User: The surface this nanobody covers takes in a strand, nearby loops and helices of a putative pre-16S rRNA nuclease from Chloroflexota.

Target: MRIMGLDLGSRRIGIAIGDSITGFAFPSDVIFRKDEKADISAILSQIKKNQIGQLVIGMPISMNGKKGQQAEATLQFIDLLKKQSTIDIQTWDERLTTVEANRRLREAGSGKIQKGIEDAVAASILLQAFLDSQRSYAL

Starting binder: QVQLVESGGGLVQPRGSLRLSCAASGFTFPIVLVSWYRQAPGKEREMVSTISFILDRTNYSDSVKGRFTISRDNAKNTVYLHMNSLKPEDTAVYYCNARSIDDGPWGQGTQVTVSS

In silico complex, binder last:
Amino acid sequence: MRIMGLDLGSRRIGIAIGDSITGFAFPSDVIFRKDEKADISAILSQIKKNQIGQLVIGMPISMNGKKGQQAEATLQFIDLLKKQSTIDIQTWDERLTTVEANRRLREAGSGKIQKGIEDAVAASILLQAFLDSQRSYAL
Amino acid sequence: QVQLVESGGGLVQPRGSLRLSCAASGFTFPIVLVSWYRQAPGKEREMVSTISFILDRTNYSDSVKGRFTISRDNAKNTVYLHMNSLKPEDTAVYYCNARSIDDGPWGQGTQVTVSS
Repeated sequence: MRIMGLDLGSRRIGIAIGDSITGFAFPSDVIFRKDEKADISAILSQIKKNQIGQLVIGMPISMNGKKGQQAEATLQFIDLLKKQSTIDIQTWDERLTTVEANRRLREAGSGKIQKGIEDAVAASILLQAFLDSQRSYAL
Repeated sequence: QVQLVESGGGLVQPRGSLRLSCAASGFTFPIVLVSWYRQAPGKEREMVSTISFILDRTNYSDSVKGRFTISRDNAKNTVYLHMNSLKPEDTAVYYCNARSIDDGPWGQGTQVTVSS
């Protein structure tokens, strides 16, 4: 069974895929956002294509208004997804993974990166943190 | 043209050792993850070991943990599977799979046979 991680940005959605067999997430794709209807349709297509059984979506947690607006936008996006799919959706606190994501991108040192690859890498780091938490607690 | 070439398989006695190689070429984007899988006759393909280049981490299935080691040589663009303390149950065709954002090809496989 496969799990999909989503990094919801204002212009792009980073996509990562992982499974319980390898225990690792990998960057898979980037959606260049158009409108909510198109974005949802693209995600549903990815879910079907990759036989995804669970979504993990990054939640930007904030103690002030701007970051609170990003969290509300994420919740609204989730509500729209739930109207069109019964897939299990989990949110994950991305505050801890954002610092790690930036560090790993700097350490990778890729000089020529296709536009959007950093979003897919961020999604994979987010999804990996979720996968690690599930293994640790189950033991 | 993306290519993965496995090598290093063969016939070995129990408790023996082998080193498998997975040489990668032709990728447009950096490889982020390489996995070794194996498939014994009449069984489903199963994961053996994985190395994540993004996370700089390795993982192993319980059946090989402590006996197998996955490693990489970036200069040669090659990933290795060092197999020690081999058992007849390790007999299978071993495949590598490499992931980049655009592609996730498989190699053709290399046979490992551990005599009983």

How do they meet?

Expert: All structures and binding outcomes here are computed, not measured. Numbering is sequential along each chain, without an antibody scheme. The binder's CDR2 gathers around target F24 and reaches R104 and D132. CDR1 meets target F26, P27 and Q114, while CDR3 meets F26, I117 and A120. Each trial is compared with the parent sequence, the best design so far.

User: Suppose someone swaps in I54M and I101E. Is that an upgrade?

Expert: No, a large predicted downgrade. Binder I54 makes a backbone hydrogen bond to target R104, and I101 rests against target I117 and A120, but the variant cannot be placed reliably. A charge beside that nonpolar patch may be costly, though neither replacement is isolated.

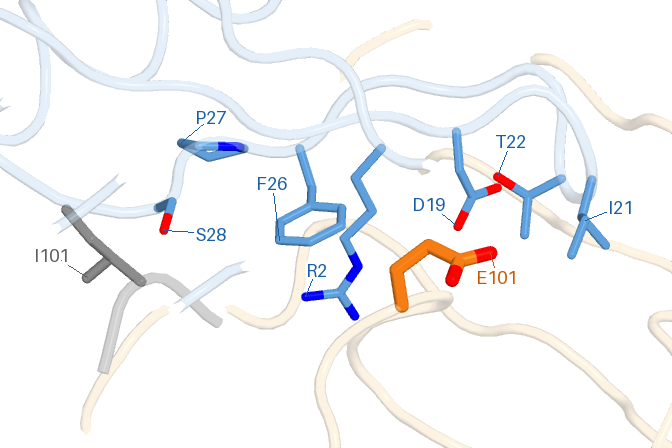
I101E overlaid on the parent's pose near target F26, P27 and S28, with the old side chain gray, the new orange and target residues blue. The close-ups each come from a single predicted structure, whose polar contacts are dashed; the text counts only contacts that most of the models share.

User: Suppose V32I is introduced. What happens to binding?

Expert: It is predicted to weaken. Binder V32 touches target P27, whereas the isoleucine variant has no dependable pose, so contacts cannot explain the loss.

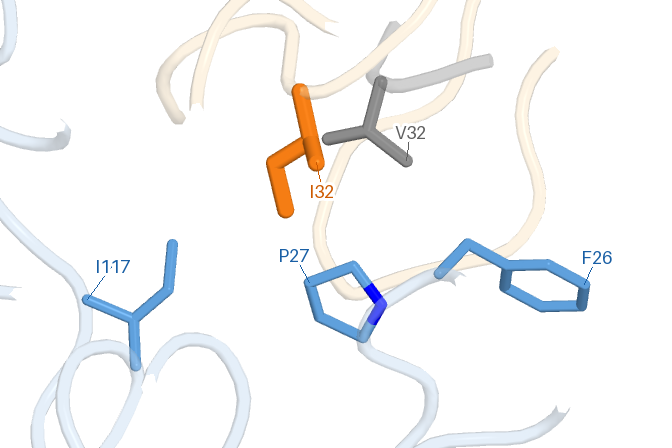
V32I beside target F26, P27 and I117.

User: What's the binding outcome of L55F with D56W?

Expert: A predicted improvement, and both carry forward. Binder position 55 keeps target Q128 and trades its F24 contact and backbone hydrogen bond to R104 for packing against R104 and I125. Position 56 goes from grazing target R104 to no stable contact. The phenyl ring may suit the nonpolar stretches of these helical side chains, but the credit belongs to the pair.

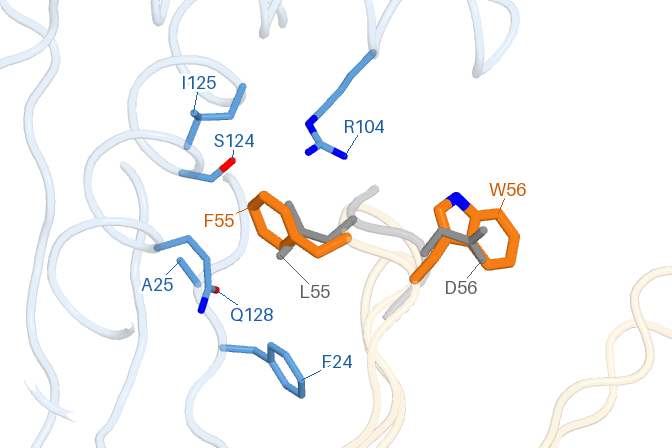
L55F and D56W with target R104, I125 and Q128.

User: Assuming a variant with R57H and N59V is built, does it beat the parent sequence?

Expert: It is expected to fall far short, and its placement is uncertain. Both original residues touch target F24. Binder R57 also forms a salt bridge with target D132, and N59 hydrogen-bonds to the target's T22 backbone. Mostly neutral histidine and nonpolar valine are probably poor substitutes in those polar links.

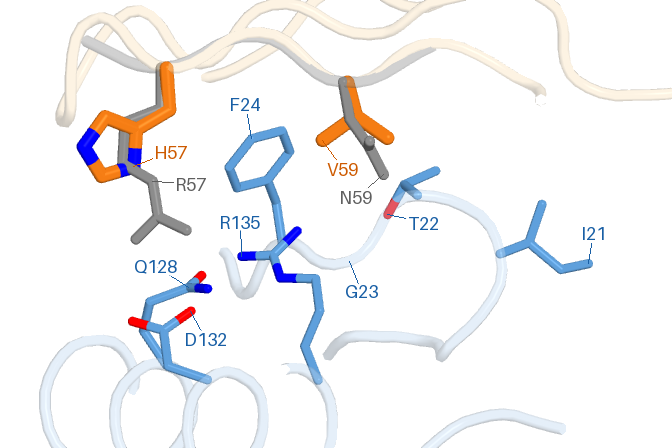
R57H and N59V overlaid on the parent's pose near target T22, F24 and D132.

User: Is swapping in S52Y and R99I an upgrade?

Expert: No, a steep computed downgrade, with no trustworthy pose. Binder S52 lies against target F24, and R99 against target F26. Tyrosine may crowd its site, or isoleucine may lack arginine's reach.

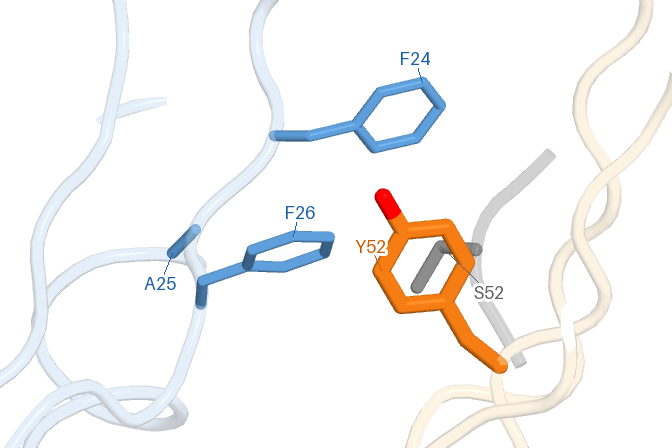
S52Y beside target F24, A25 and F26.

User: What happens if V32W is introduced?

Expert: Predicted binding improves, and W32 joins the parent sequence. Where valine touches only target P27, tryptophan also reaches F26, L105, A108, I117 and V121, and hydrogen-bonds to the P27 backbone. Its broad ring appears to fill a hydrophobic pocket between strand and helices.

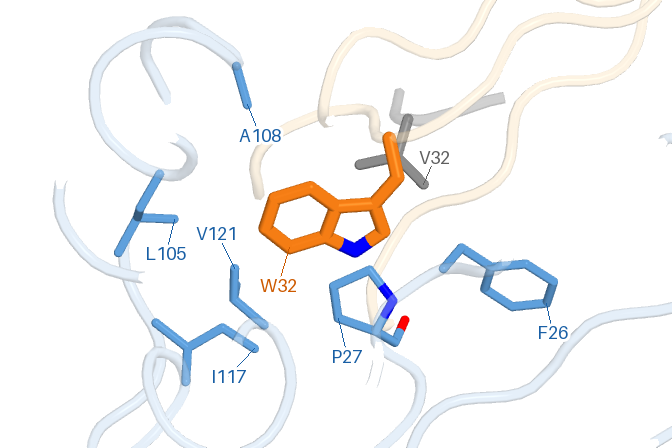
V32W among target P27, L105, I117 and V121.

User: What's the outcome of F29Y with I101F?

Expert: A modelled improvement, so both are kept. Binder Y29 retains phenylalanine's contacts with target K112 and Q114. Position 101, touching only target I117 in this parent, adds P27, S28, Q114 and A120. That wider coverage plausibly helps, although the trial does not separate the replacements.

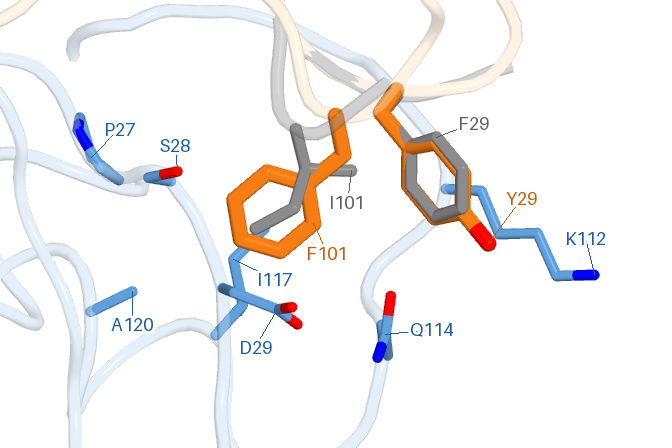
F29Y and I101F with target P27, K112, Q114 and I117.

User: Does a variant with W32F and I54L beat the parent sequence?

Expert: Probably not; they are predicted to be even, and the parent stays. Binder F32 holds target P27, L105 and I117 but gives up F26, A108 and V121, while binder L54 picks up V121. A smaller ring may suffice, perhaps with leucine's help.

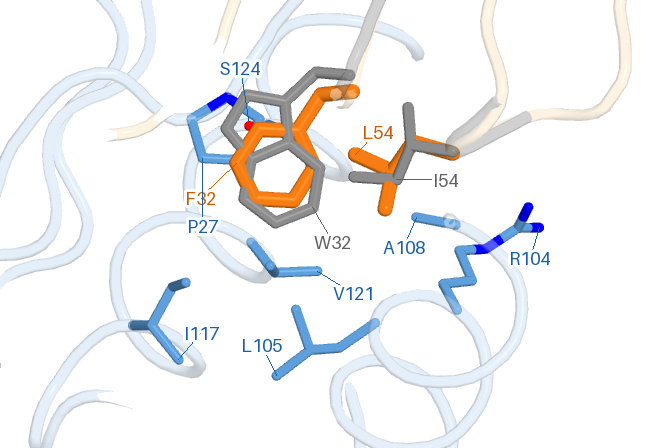
W32F and I54L with target P27, L105 and V121.

User: Suppose someone swaps in S52N and F101V. An upgrade?

Expert: No, a large predicted downgrade. Binder position 52 still touches target F24, but V101 keeps only target I117 from the ring's broad footprint. Lost packing is a likely cause, though asparagine may contribute.

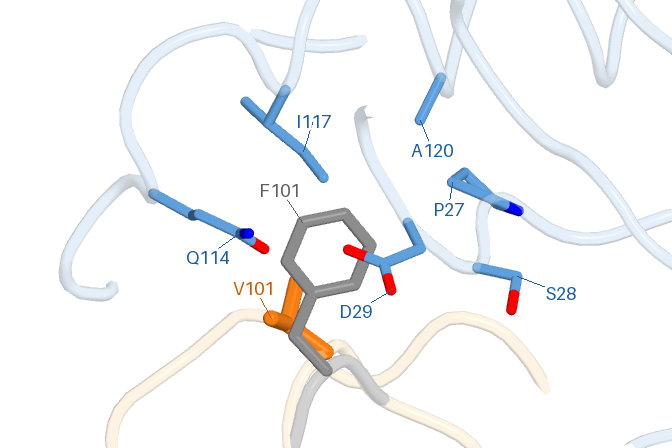
F101V near target P27, S28, I117 and A120.

User: Suppose W32I is introduced. What happens?

Expert: Binding is expected to weaken. Of tryptophan's target partners, isoleucine retains only P27, and binder T28 and Y29 lose hold of target K112. A short, branched side chain apparently cannot span the pocket, despite being hydrophobic.

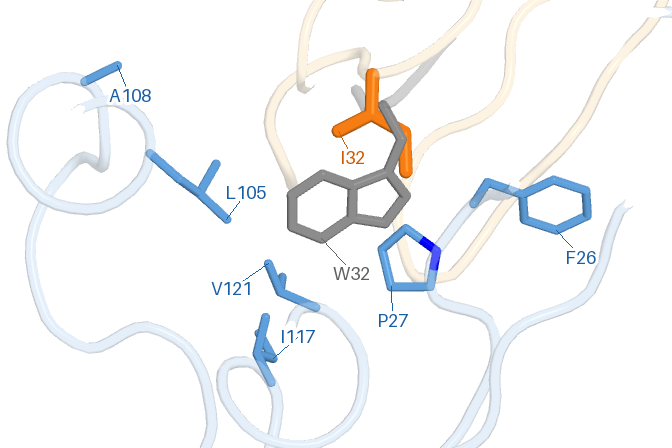
W32I among target P27, L105 and V121.

User: What's the outcome of W32I together with G104Y?

Expert: A reduction in predicted binding. Binder I32 again reaches only target P27, and binder position 104 has no lasting contact as either glycine or tyrosine. The added ring seems unable to make up for the vacated pocket.

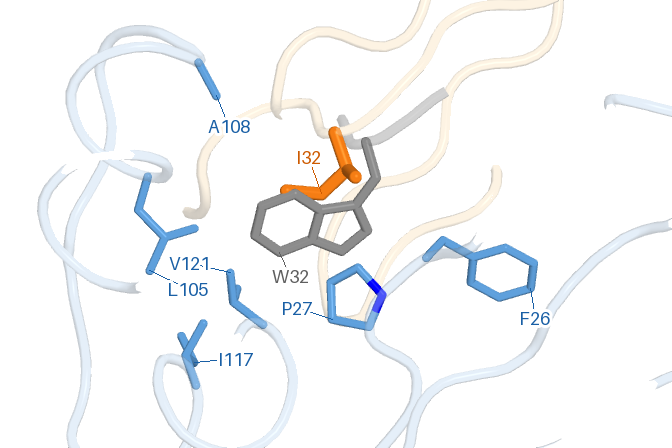
W32I with target F26, P27 and I117.

User: Assuming F55T is built, does it beat the parent sequence?

Expert: It is predicted to fall short. Binder F55 lies across target R104, S124, I125 and Q128, whereas threonine merely brushes R104. This lone replacement suggests that the helical surface needs a larger side chain to cover it.

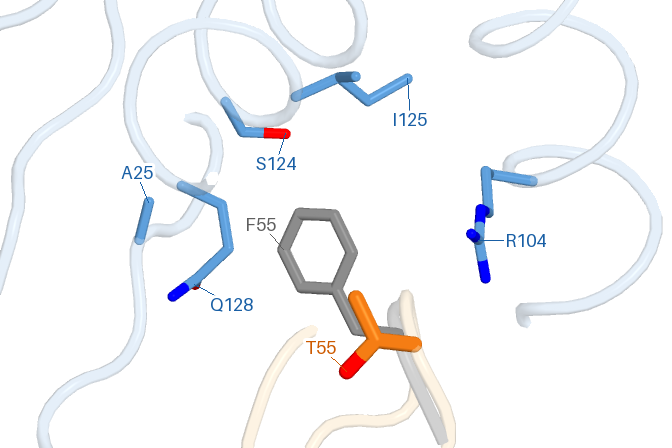
F55T beside target R104, S124, I125 and Q128.

User: Is swapping in W32V and F55E an upgrade?

Expert: No, a computed downgrade. Binder V32 keeps only target P27. Binder E55 forms a salt bridge with target R104, but loses S124 and I125 and sits near the negatively charged D132. Lost packing and repulsion may together outweigh the new bridge.

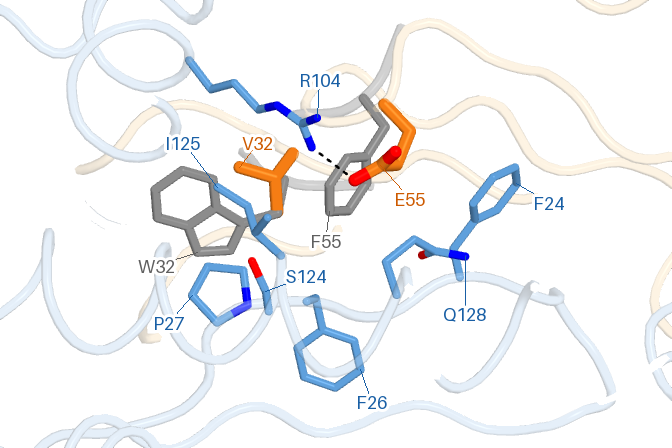
W32V and F55E with target P27, R104 and Q128.

User: What happens if W32I and R99K are introduced?

Expert: Modelled binding weakens. Lysine preserves arginine's contact with target F26, and binder D103 gains a salt bridge to target R2, but position 32 again retreats to target P27. The result resembles W32I alone, suggesting lysine offers no rescue.

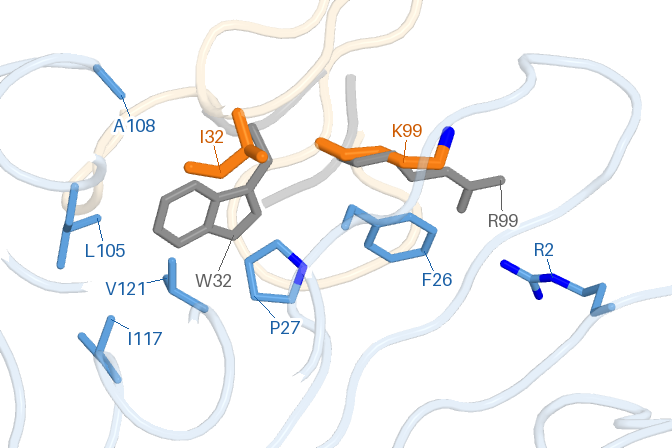
W32I and R99K with target R2, F26 and P27.

User: What's the binding outcome of T50R with S52D?

Expert: A large predicted reduction, with no reliable placement. Binder T50 and S52 both sit against target F24, and T50 also meets target T22. Larger, charged side chains may fit poorly around that ring, though either replacement could be responsible.

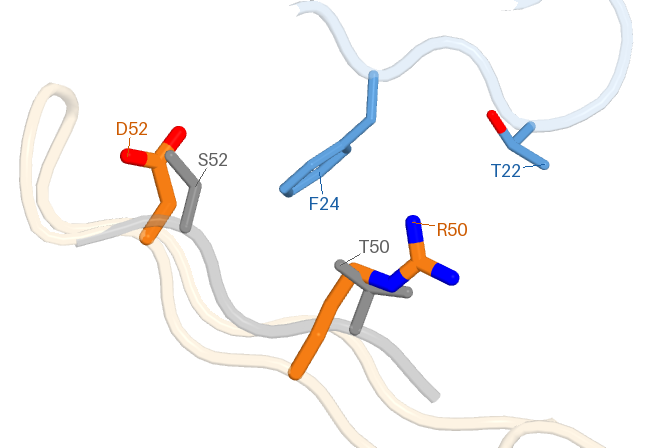
T50R and S52D beside target T22 and F24.

User: Does a variant with N59L and F101H beat the parent sequence?

Expert: It is expected to fall short. Binder L59 keeps target F24 but loses the hydrogen bond to T22. Binder H101 exchanges phenylalanine's packing for a backbone hydrogen bond to target S28, and W32 loses target I117 and V121. Both replacements plausibly cost something.

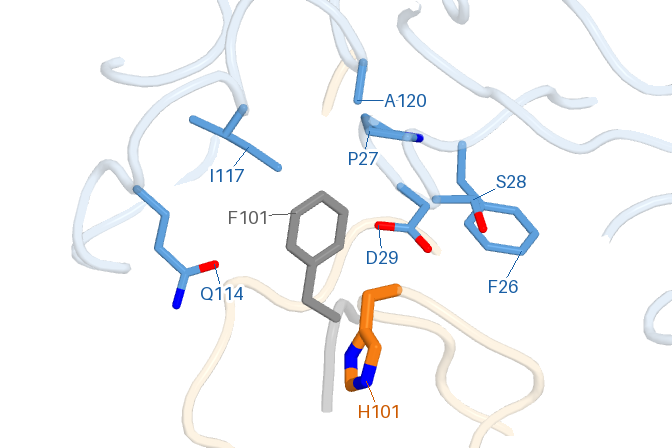
F101H near target P27, S28 and I117.

User: Suppose someone swaps in Y29D and I54E. Is that an upgrade?

Expert: No, more of a wash in the predictions, so the parent stays. Binder position 29 loses target K112 and only skims Q114. Binder E54 keeps target P27 and the backbone hydrogen bond to R104, and adds a hydrogen bond to S124. Gains may offset losses, or both positions may be tolerant.

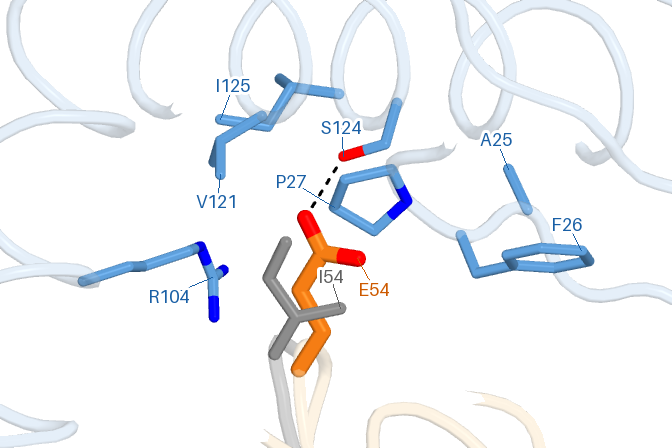
I54E beside target P27, R104 and S124.

User: Which design comes out best?

Expert: The one carrying F29Y, V32W, L55F, D56W and I101F, which is predicted to bind far better than the start.

Final binder: QVQLVESGGGLVQPRGSLRLSCAASGFTYPIWLVSWYRQAPGKEREMVSTISFIFWRTNYSDSVKGRFTISRDNAKNTVYLHMNSLKPEDTAVYYCNARSFDDGPWGQGTQVTVSS

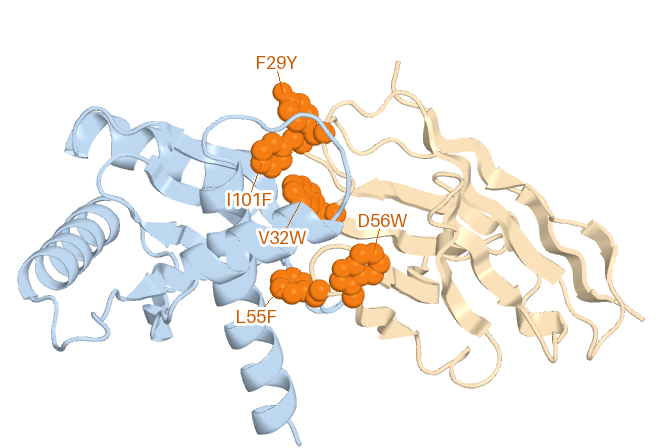
The final complex, with the target pale blue, the binder pale orange and side chains changed from the start as orange spheres.

User: What does this target want from a binder?

Expert: The predictions favor aromatic side chains at binder positions 32, 55 and 101. Tryptophan at 32 fills the pocket around target P27, L105 and V121. Phenylalanine at 55 covers target R104 and I125, and another at 101 spans target P27 to A120. Single replacements support 32 and 55, while the evidence for 101 comes from pairs.

Around target F24, they favor keeping the binder's small, neutral T50 and S52, along with R57 for its salt bridge and N59 for its hydrogen bond, again judging from pairs. Binder positions 29 and 54 look more permissive. The changes to avoid are short, branched side chains at the aromatic sites, bulk or charge at 50 and 52, and giving up broad packing for an isolated polar bond.